The binder covered a mixed surface of thioredoxin, made up of a short helical stretch, the loop that follows it and a neighbouring strand, where acidic side chains lay beside hydrophobic ones. The structures and outcomes described here are a model's plausible predictions, not measurements.

Target sequence: MEISKHIYLATTEGCEACRIMERILKQVQRDNVYTFSIQVRDYKLLPEFIRVDLVLTDFPTLIFLENNVIKYNVTGTMSAKKLQEIIKDLHFN

Starting binder, a 115-residue nanobody: EVQLVESGGGLVQAGESLRLSCAASGSLSSDDRMGWYRQPPGKQREGVAAINHKGDTGYAESVKGRFAISKANAKNTVYLQMNSLRPEDTAVYYCKVRQNRSVYWGQGTQVTVSS

This is the structural model for those sequences.
């Protein structure tokens, strides 16, 4: 059984907001039962198909994938509650 | 709603150049990303190049150095300059606009590169 849903957190060097968002993402995953994986990656190390689609320049950025299709992306930090709302809205829970 | 119209495809010989155009209209946003995908014969659609709202560009490794994406903001038109074309660049080329939750595709334009 392959996991079909993934959340990437795209980061860059020296990004404190990225560290904040990473903590929130891990807290939400730890506190819930979800069927998705979490991938925290420097933006230069993202898979090519993501890099060629999004051309990221602002960080952190959350990228929601299902079956290698980018379903949603959003830049900046957010609360755990807002993140949970997005997860529910995209049916990632 | 976004509508996309591609043009500029055709048959060329290896080593030649083509320029594709994509005119976008409808409910465009300043944050939209525009780009080009291609579907080679018998293969899955793959990303080629994209340009973001700041004008930054990204390319697939297979085309880097040969293809250039650009955008005419006043016309909501994106271009793909394809130089040093190879037979493996043969594909239907699609324009794409990505909004945060929505993706729009053009109808596609055929590019055929003969040896």
């Amino acid at each position: 059984m392959e996991i079909s849903k993934h959340i990437y957190l795209a980061t860059t060097e020296g990004c404190e907001a990225c560290r904040i968002m990473e903590r929130i993402l891990k807290q939400v995953q730890r506190d819930n039962v979800y069927t998705f994986s979490i991938q925290v990656r420097d933006y230069k190390l993202l898979p090519e198909f993501i890099r060629v689609d999004l051309v990221l320049t602002d960080f952190p950025t959350l990228i929601f994938l299902e079956n290698n299709v980018i379903k949603y992306n959003v830049t900046g930090t957010m609360s755990a509650k807002k993140l949970q709302e997005i997860i529910k809205d995209l049916h990632f829970n | 709603e976004v509508q996309l119209v591609e043009s500029g495809g055709g048959l060329v010989q290896a080593g030649e150049s083509l320029r594709l155009s994509c005119a976008a209209s409808g409910s465009l946003s300043s944050d939209d990303r525009m780009g080009w995908y291609r579907q080679p014969p018998g293969k899955q659609r793959e990303g080629v190049a994209a340009i973001n709202h700041k004008g930054d560009t990204g390319y697939a490794e297979s085309v880097k150095g040969r293809f250039a994406i650009s955008k005419a903001n006043a016309k909501n038109t994106v271009y793909l300059q394809m130089n040093s074309l190879r037979p493996e660049d043969t594909a239907v080329y699609y324009c794409k606009v990505r909004q945060n939750r929505s993706v729009y595709w053009g109808q596609g334009t055929q590019v055929t590169v003969s040896s």

Numbering is sequential along each chain. At the start, the binder's CDR2 lay along the target's Val55 to Asp58 loop, and CDR1 met Leu54 and Asn73. CDR3 reached the target's Asp53, Ile70, Tyr72 and Asp89, while the framework contacted Glu48 and Asp53.

## Variant 1: position 56

Changing aspartate 56 to tyrosine in CDR2 ranked higher than the starting design. Both side chains packed against the target's Thr57, but the aromatic ring probably offered a broader surface. The binder's Asn52 also gained a hydrogen bond to that threonine. This variant became the current lead.

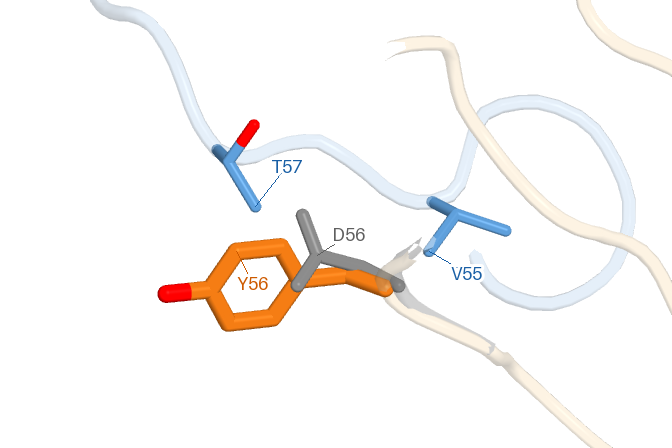
Aspartate 56 to tyrosine beside target Val55 and Thr57, with the old side chain gray, the new one orange and target residues blue. Only one of the repeated predictions is pictured each time, with dashes for its possible hydrogen bonds; some don't hold up in repeat predictions, and the text doesn't count them.

## Variant 2: position 57

Threonine 57 to serine in CDR2 ranked about level with the current lead and was not kept. Either residue only grazed the target's Val55, so the missing methyl group apparently mattered little.

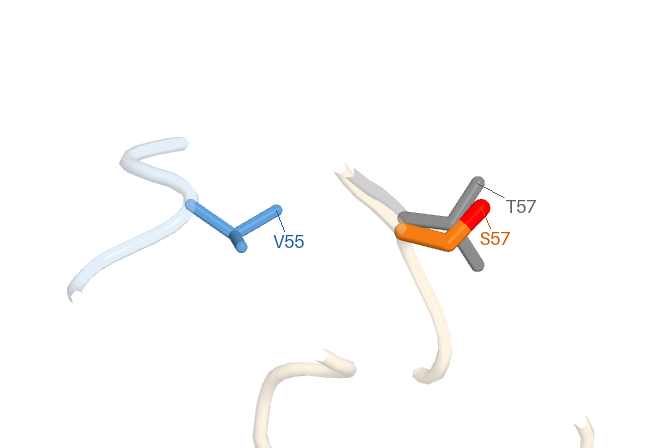
Binder threonine 57 to serine near target Val55.

## Variant 3: positions 50, 56 and 58

Together, alanine 50 to valine, tyrosine 56 to leucine and glycine 58 to aspartate ranked far lower. These CDR2 positions had faced the target's Asp53, Thr57 and Val55, respectively. The variant could not be placed reliably on the target, and no single change could be blamed.

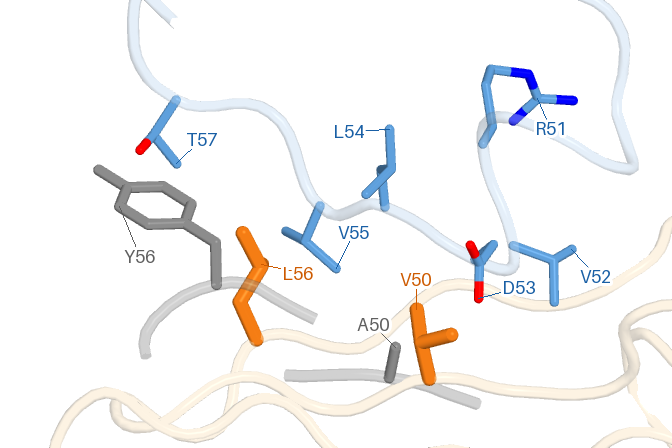
Alanine 50 to valine and tyrosine 56 to leucine, with target Arg51 to Val55 and Thr57.

## Variant 4: positions 56 and 98

The pairing of tyrosine 56 to valine with arginine 98 to proline ranked far lower, and its binding mode was uncertain. In CDR3, Arg98 had formed a salt bridge with the target's Asp53, packed against Asp53 and Ile70, and hydrogen-bonded to the Ile70 backbone. Proline lacks that charge and reach, although losing the tyrosine ring beside the target's Thr57 may also have contributed.

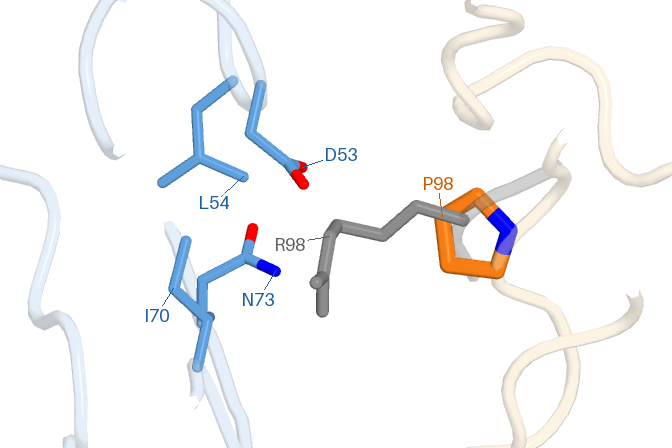
Arginine 98 to proline, overlaid on the earlier pose, with target Asp53, Leu54, Ile70 and Asn73.

## Variant 5: positions 50, 56 and 100

A variant combining alanine 50 to aspartate, tyrosine 56 to tryptophan and asparagine 100 to tyrosine ranked far lower. No dependable complex emerged. The original residues had rested on the target's Asp53, Thr57 and Tyr72, respectively. An acid beside Asp53 could be repelled, but the two larger rings were also possible causes.

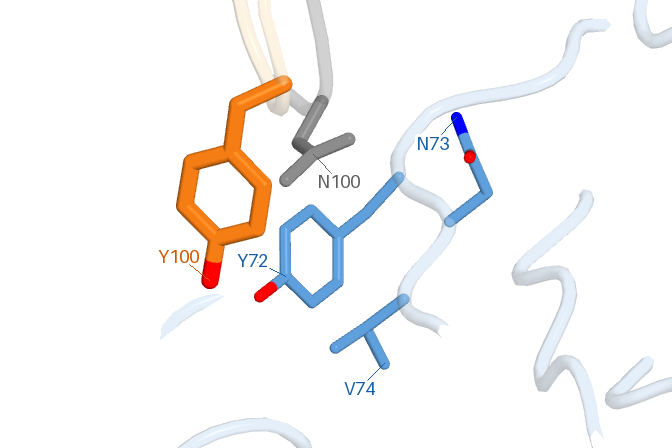
Asparagine 100 to tyrosine, overlaid on the earlier pose, with target Tyr72, Asn73 and Val74.

## Variant 6: position 33

Arginine 33 to proline in CDR1 ranked lower. The arginine had packed on the target's Leu54 and hydrogen-bonded to its backbone and to Asn73, whereas proline made no lasting contact. Losing this link between helix and strand probably outweighed the removal of a like-charge approach between binder Glu61 and target Glu48.

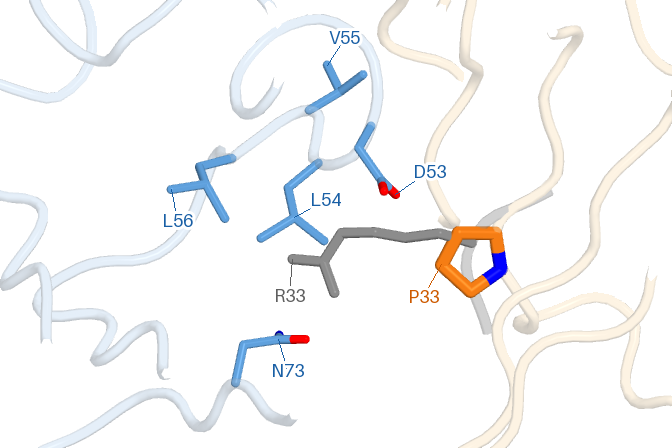
Arginine 33 to proline, with target Asp53 to Leu56 and Asn73.

## Variant 7: positions 56, 58 and 100

With tyrosine 56 to asparagine, glycine 58 to serine and asparagine 100 to glycine, the design ranked lower. Ser58 hydrogen-bonded to the target's Arg51 backbone and packed on Val52 and Val55, where glycine had hardly reached. However, Gly100 gave up the contact with the target's Tyr72, and Asn56 presented a smaller surface to its Thr57. These losses may have masked any benefit from the serine.

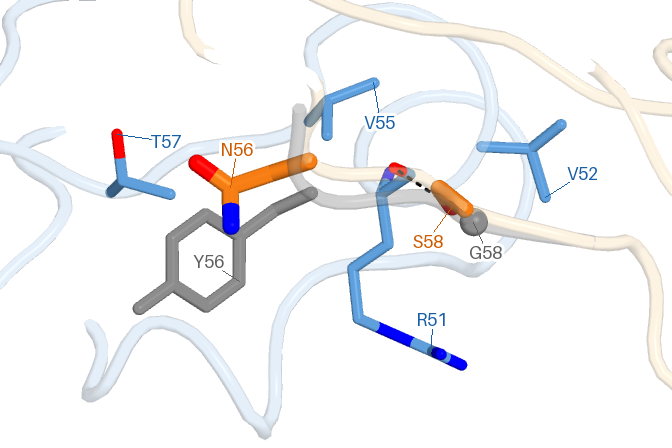
Glycine 58 to serine and tyrosine 56 to asparagine, with target Arg51, Val52, Val55 and Thr57.

## Variant 8: position 56

On its own, tyrosine 56 to isoleucine ranked far lower. The isoleucine packed against the target's Val55 instead of Thr57. Hydrophobicity alone was apparently insufficient here, and a side chain branched close to the backbone may fit less well than a flat ring.

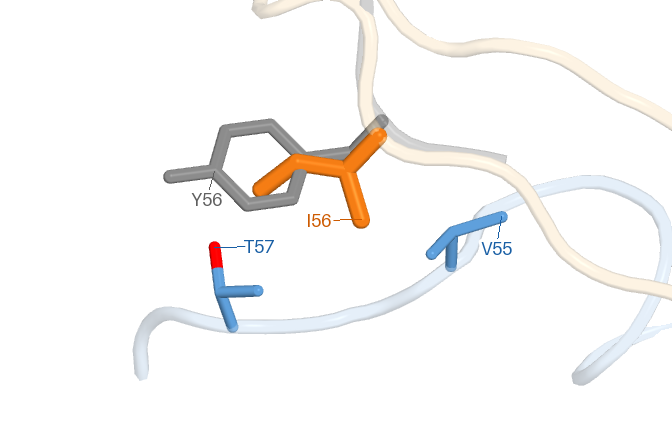
Tyrosine 56 to isoleucine, with the old binder overlaid on the new pose, beside target Val55 and Thr57.

## Variant 9: positions 54 and 57

Lysine 54 to leucine plus threonine 57 to aspartate ranked far lower, with no trustworthy placement on the target. In CDR2, Lys54 had formed a salt bridge with the target's Asp58, while the threonine had only brushed Val55. Removing a positive charge and adding a negative one plausibly suited this acidic surface poorly, though the effects were not separated.

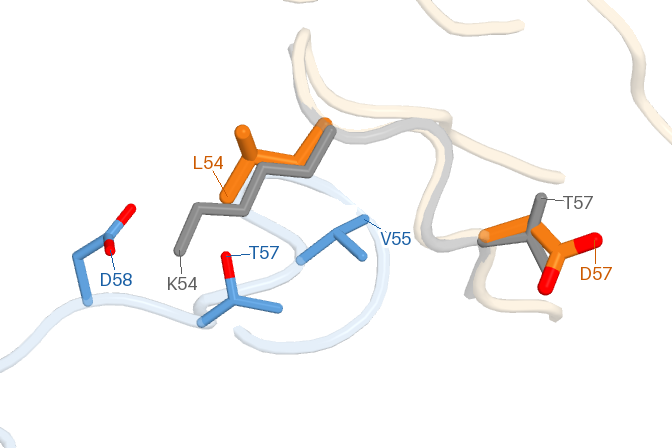
Binder lysine 54 to leucine and threonine 57 to aspartate, overlaid on the earlier pose, with target Val55, Thr57 and Asp58.

## Variant 10: position 50

The single change of alanine 50 to tryptophan ranked far lower and left the binder's position unresolved. Alanine had packed directly against the target's Asp53, probably leaving no room for an indole ring. Crowding would also fit the earlier variants carrying valine or aspartate here.

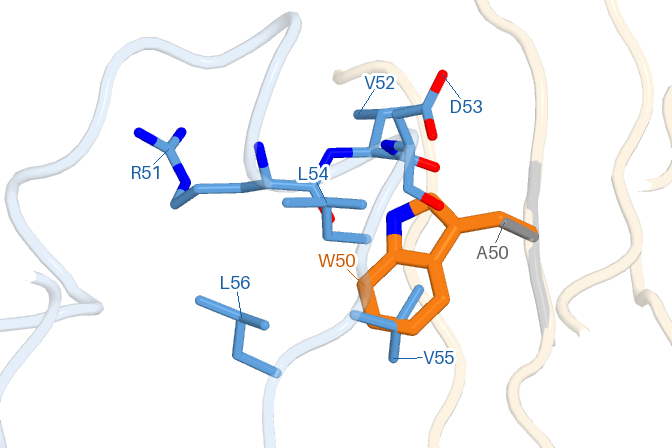
Alanine 50 to tryptophan, overlaid on the earlier pose, with target Arg51 to Leu56.

## Variant 11: positions 29 and 58

Serine 29 to alanine together with glycine 58 to alanine ranked higher, and the variant became the current lead. Ala58 packed on the target's Val55, which glycine had scarcely touched, suggesting that the methyl group filled a small hydrophobic gap. Position 29 in CDR1 made no stable target contact with either residue, but an indirect contribution could not be excluded.

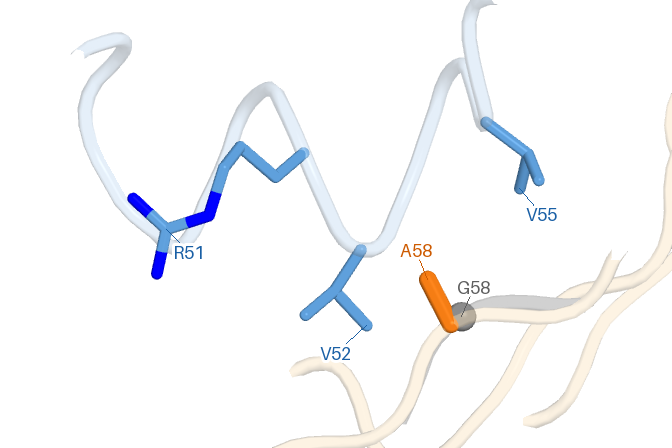
Glycine 58 to alanine, with target Arg51, Val52 and Val55.

## Variant 12: position 101

Arginine 101 to asparagine in CDR3 left the ranking essentially unchanged and was not adopted. Asparagine kept the packing on the target's Tyr72 and added hydrogen bonds to the backbone and side chain of Asn73. Meanwhile, binder Arg98 stopped packing on target Asp53, and binder Asn100 lost its Tyr72 contact and its backbone hydrogen bond with Asn73. Gains and losses appeared to cancel.

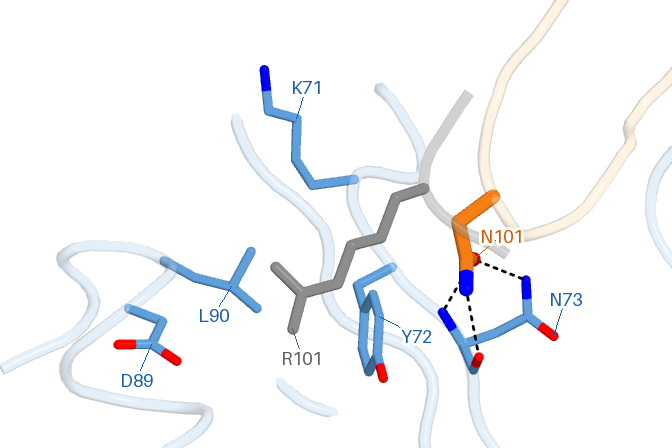
Arginine 101 to asparagine, with target Lys71, Tyr72, Asn73, Asp89 and Leu90.

## Variant 13: positions 32, 59 and 101

Combining aspartate 32 to tyrosine, tyrosine 59 to aspartate and arginine 101 to asparagine ranked higher, and all three entered the current lead. Asn101 produced the same exchange of contacts as before. Position 32 in CDR1 had no persistent target contact in either form, and position 59 in CDR2 went from grazing the target's Glu48 and Val52 to grazing only Val52. Since Asn101 alone was neutral, the gain presumably involved one or both of the other changes, but the contacts did not explain it.

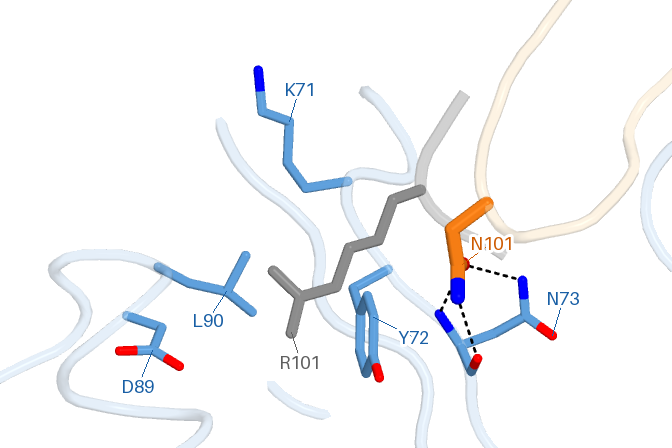
Arginine 101 to asparagine in this variant, with target Lys71 to Asn73, Asp89 and Leu90.

## Variant 14: positions 33, 56 and 59

Arginine 33 to lysine, tyrosine 56 to methionine and aspartate 59 to arginine jointly ranked lower. Lys33 still packed on the target's Leu54 but lacked arginine's hydrogen bonds to that backbone and to Asn73. Met56 stayed against the target's Thr57, though binder Asn52 lost its hydrogen bond there, and position 59 remained marginal to Val52. The thinner hydrogen-bond network was a likely cause.

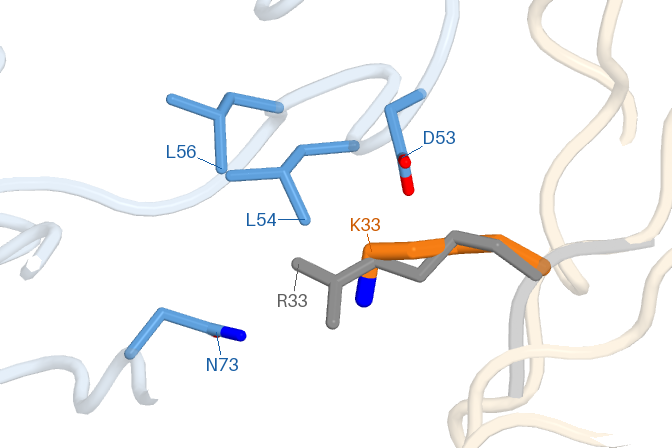
Arginine 33 to lysine, with target Asp53, Leu54, Leu56 and Asn73.

## Variant 15: positions 33, 52 and 98

The combination of arginine 33 to lysine, asparagine 52 to serine and arginine 98 to asparagine ranked far lower. Lys33 retained the contacts with the target's Leu54 but not with Asn73. Ser52 packed on the target's Val55 without hydrogen-bonding to its backbone or to Thr57. Asn98 replaced the salt bridge to the target's Asp53 with neutral hydrogen bonds and no longer touched Ile70. Each shorter side chain gave something up, so the penalty may have been cumulative.

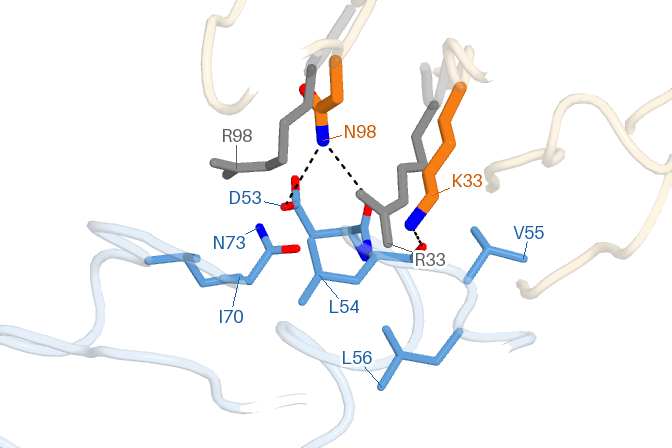
Arginine 33 to lysine and arginine 98 to asparagine, with target Asp53 to Leu56, Ile70 and Asn73.

## Variant 16: positions 51, 56 and 57

A variant carrying isoleucine 51 to glycine, tyrosine 56 to aspartate and threonine 57 to serine ranked lower. Asp56 hydrogen-bonded to the target's Thr57, but the ring packing and the bond from binder Asn52 to that threonine disappeared, consistent with variant 1. Positions 51 and 57 remained at the fringe of the target's Val55. The serine had been neutral alone, whereas the glycine may have loosened CDR2.

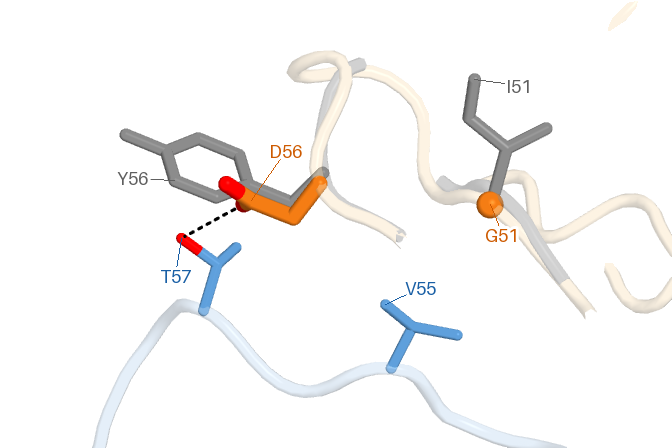
Tyrosine 56 to aspartate and isoleucine 51 to glycine, with target Val55 and Thr57.

## Variant 17: position 101

Asparagine 101 to leucine ranked lower. Leucine, similar in size, still packed on the target's Tyr72 but could not reproduce the hydrogen bonds to Asn73. Asparagine and arginine had ranked alike here, so the position seemed to prefer a polar side chain.

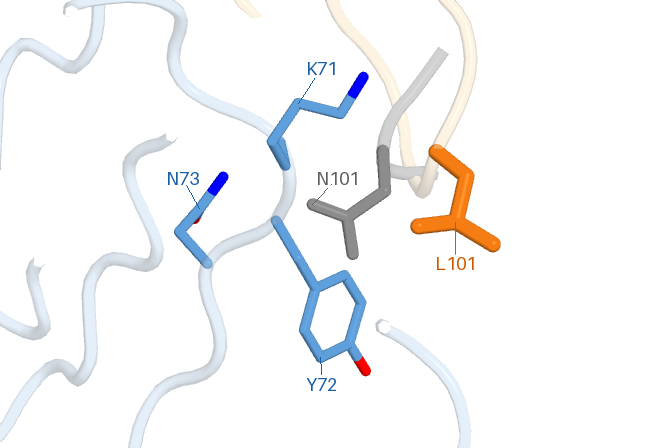
Asparagine 101 to leucine, with target Lys71, Tyr72 and Asn73.

## The best design and the target's preferences

Variant 13 was the best overall, ranking far higher than the start with a confidently predicted interface. It carried Ala29, Tyr32, Tyr56, Ala58, Asp59 and Asn101.

Final sequence: EVQLVESGGGLVQAGESLRLSCAASGSLASDYRMGWYRQPPGKQREGVAAINHKGYTADAESVKGRFAISKANAKNTVYLQMNSLRPEDTAVYYCKVRQNNSVYWGQGTQVTVSS

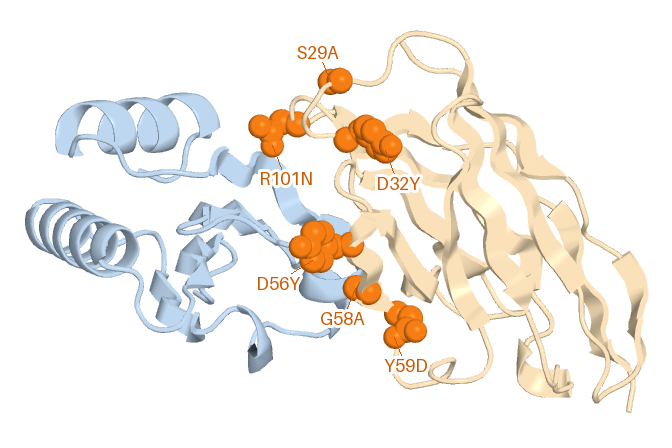
The whole final complex, with the target pale blue, the binder pale orange and side chains that differ from the start as orange spheres.

The predictions favored positive charges facing the target's acids: binder Lys96 and Arg98 at Asp53, and Lys54 at Asp58. The framework's Tyr37 and the Glu61 backbone hydrogen-bonded to the target's Asp53 and Glu48, although these two positions and Lys96 were never varied.

Along the target's loop, the preferred binder had a tyrosine ring at 56 against Thr57, a small alanine at 58 against Val55, and Asn52 hydrogen-bonding to both. Toward the strand, it used the long reach of Arg33 to link the target's Leu54 and Asn73, and a polar residue at 101 against Tyr72.

The clearest things to avoid were bulk at binder position 50, isoleucine at 56, proline at 33 and leucine at 101. Combinations that removed Lys54 or Arg98, or added an acid at 50, 57 or 58, were also predicted to fare poorly, though those changes were never isolated.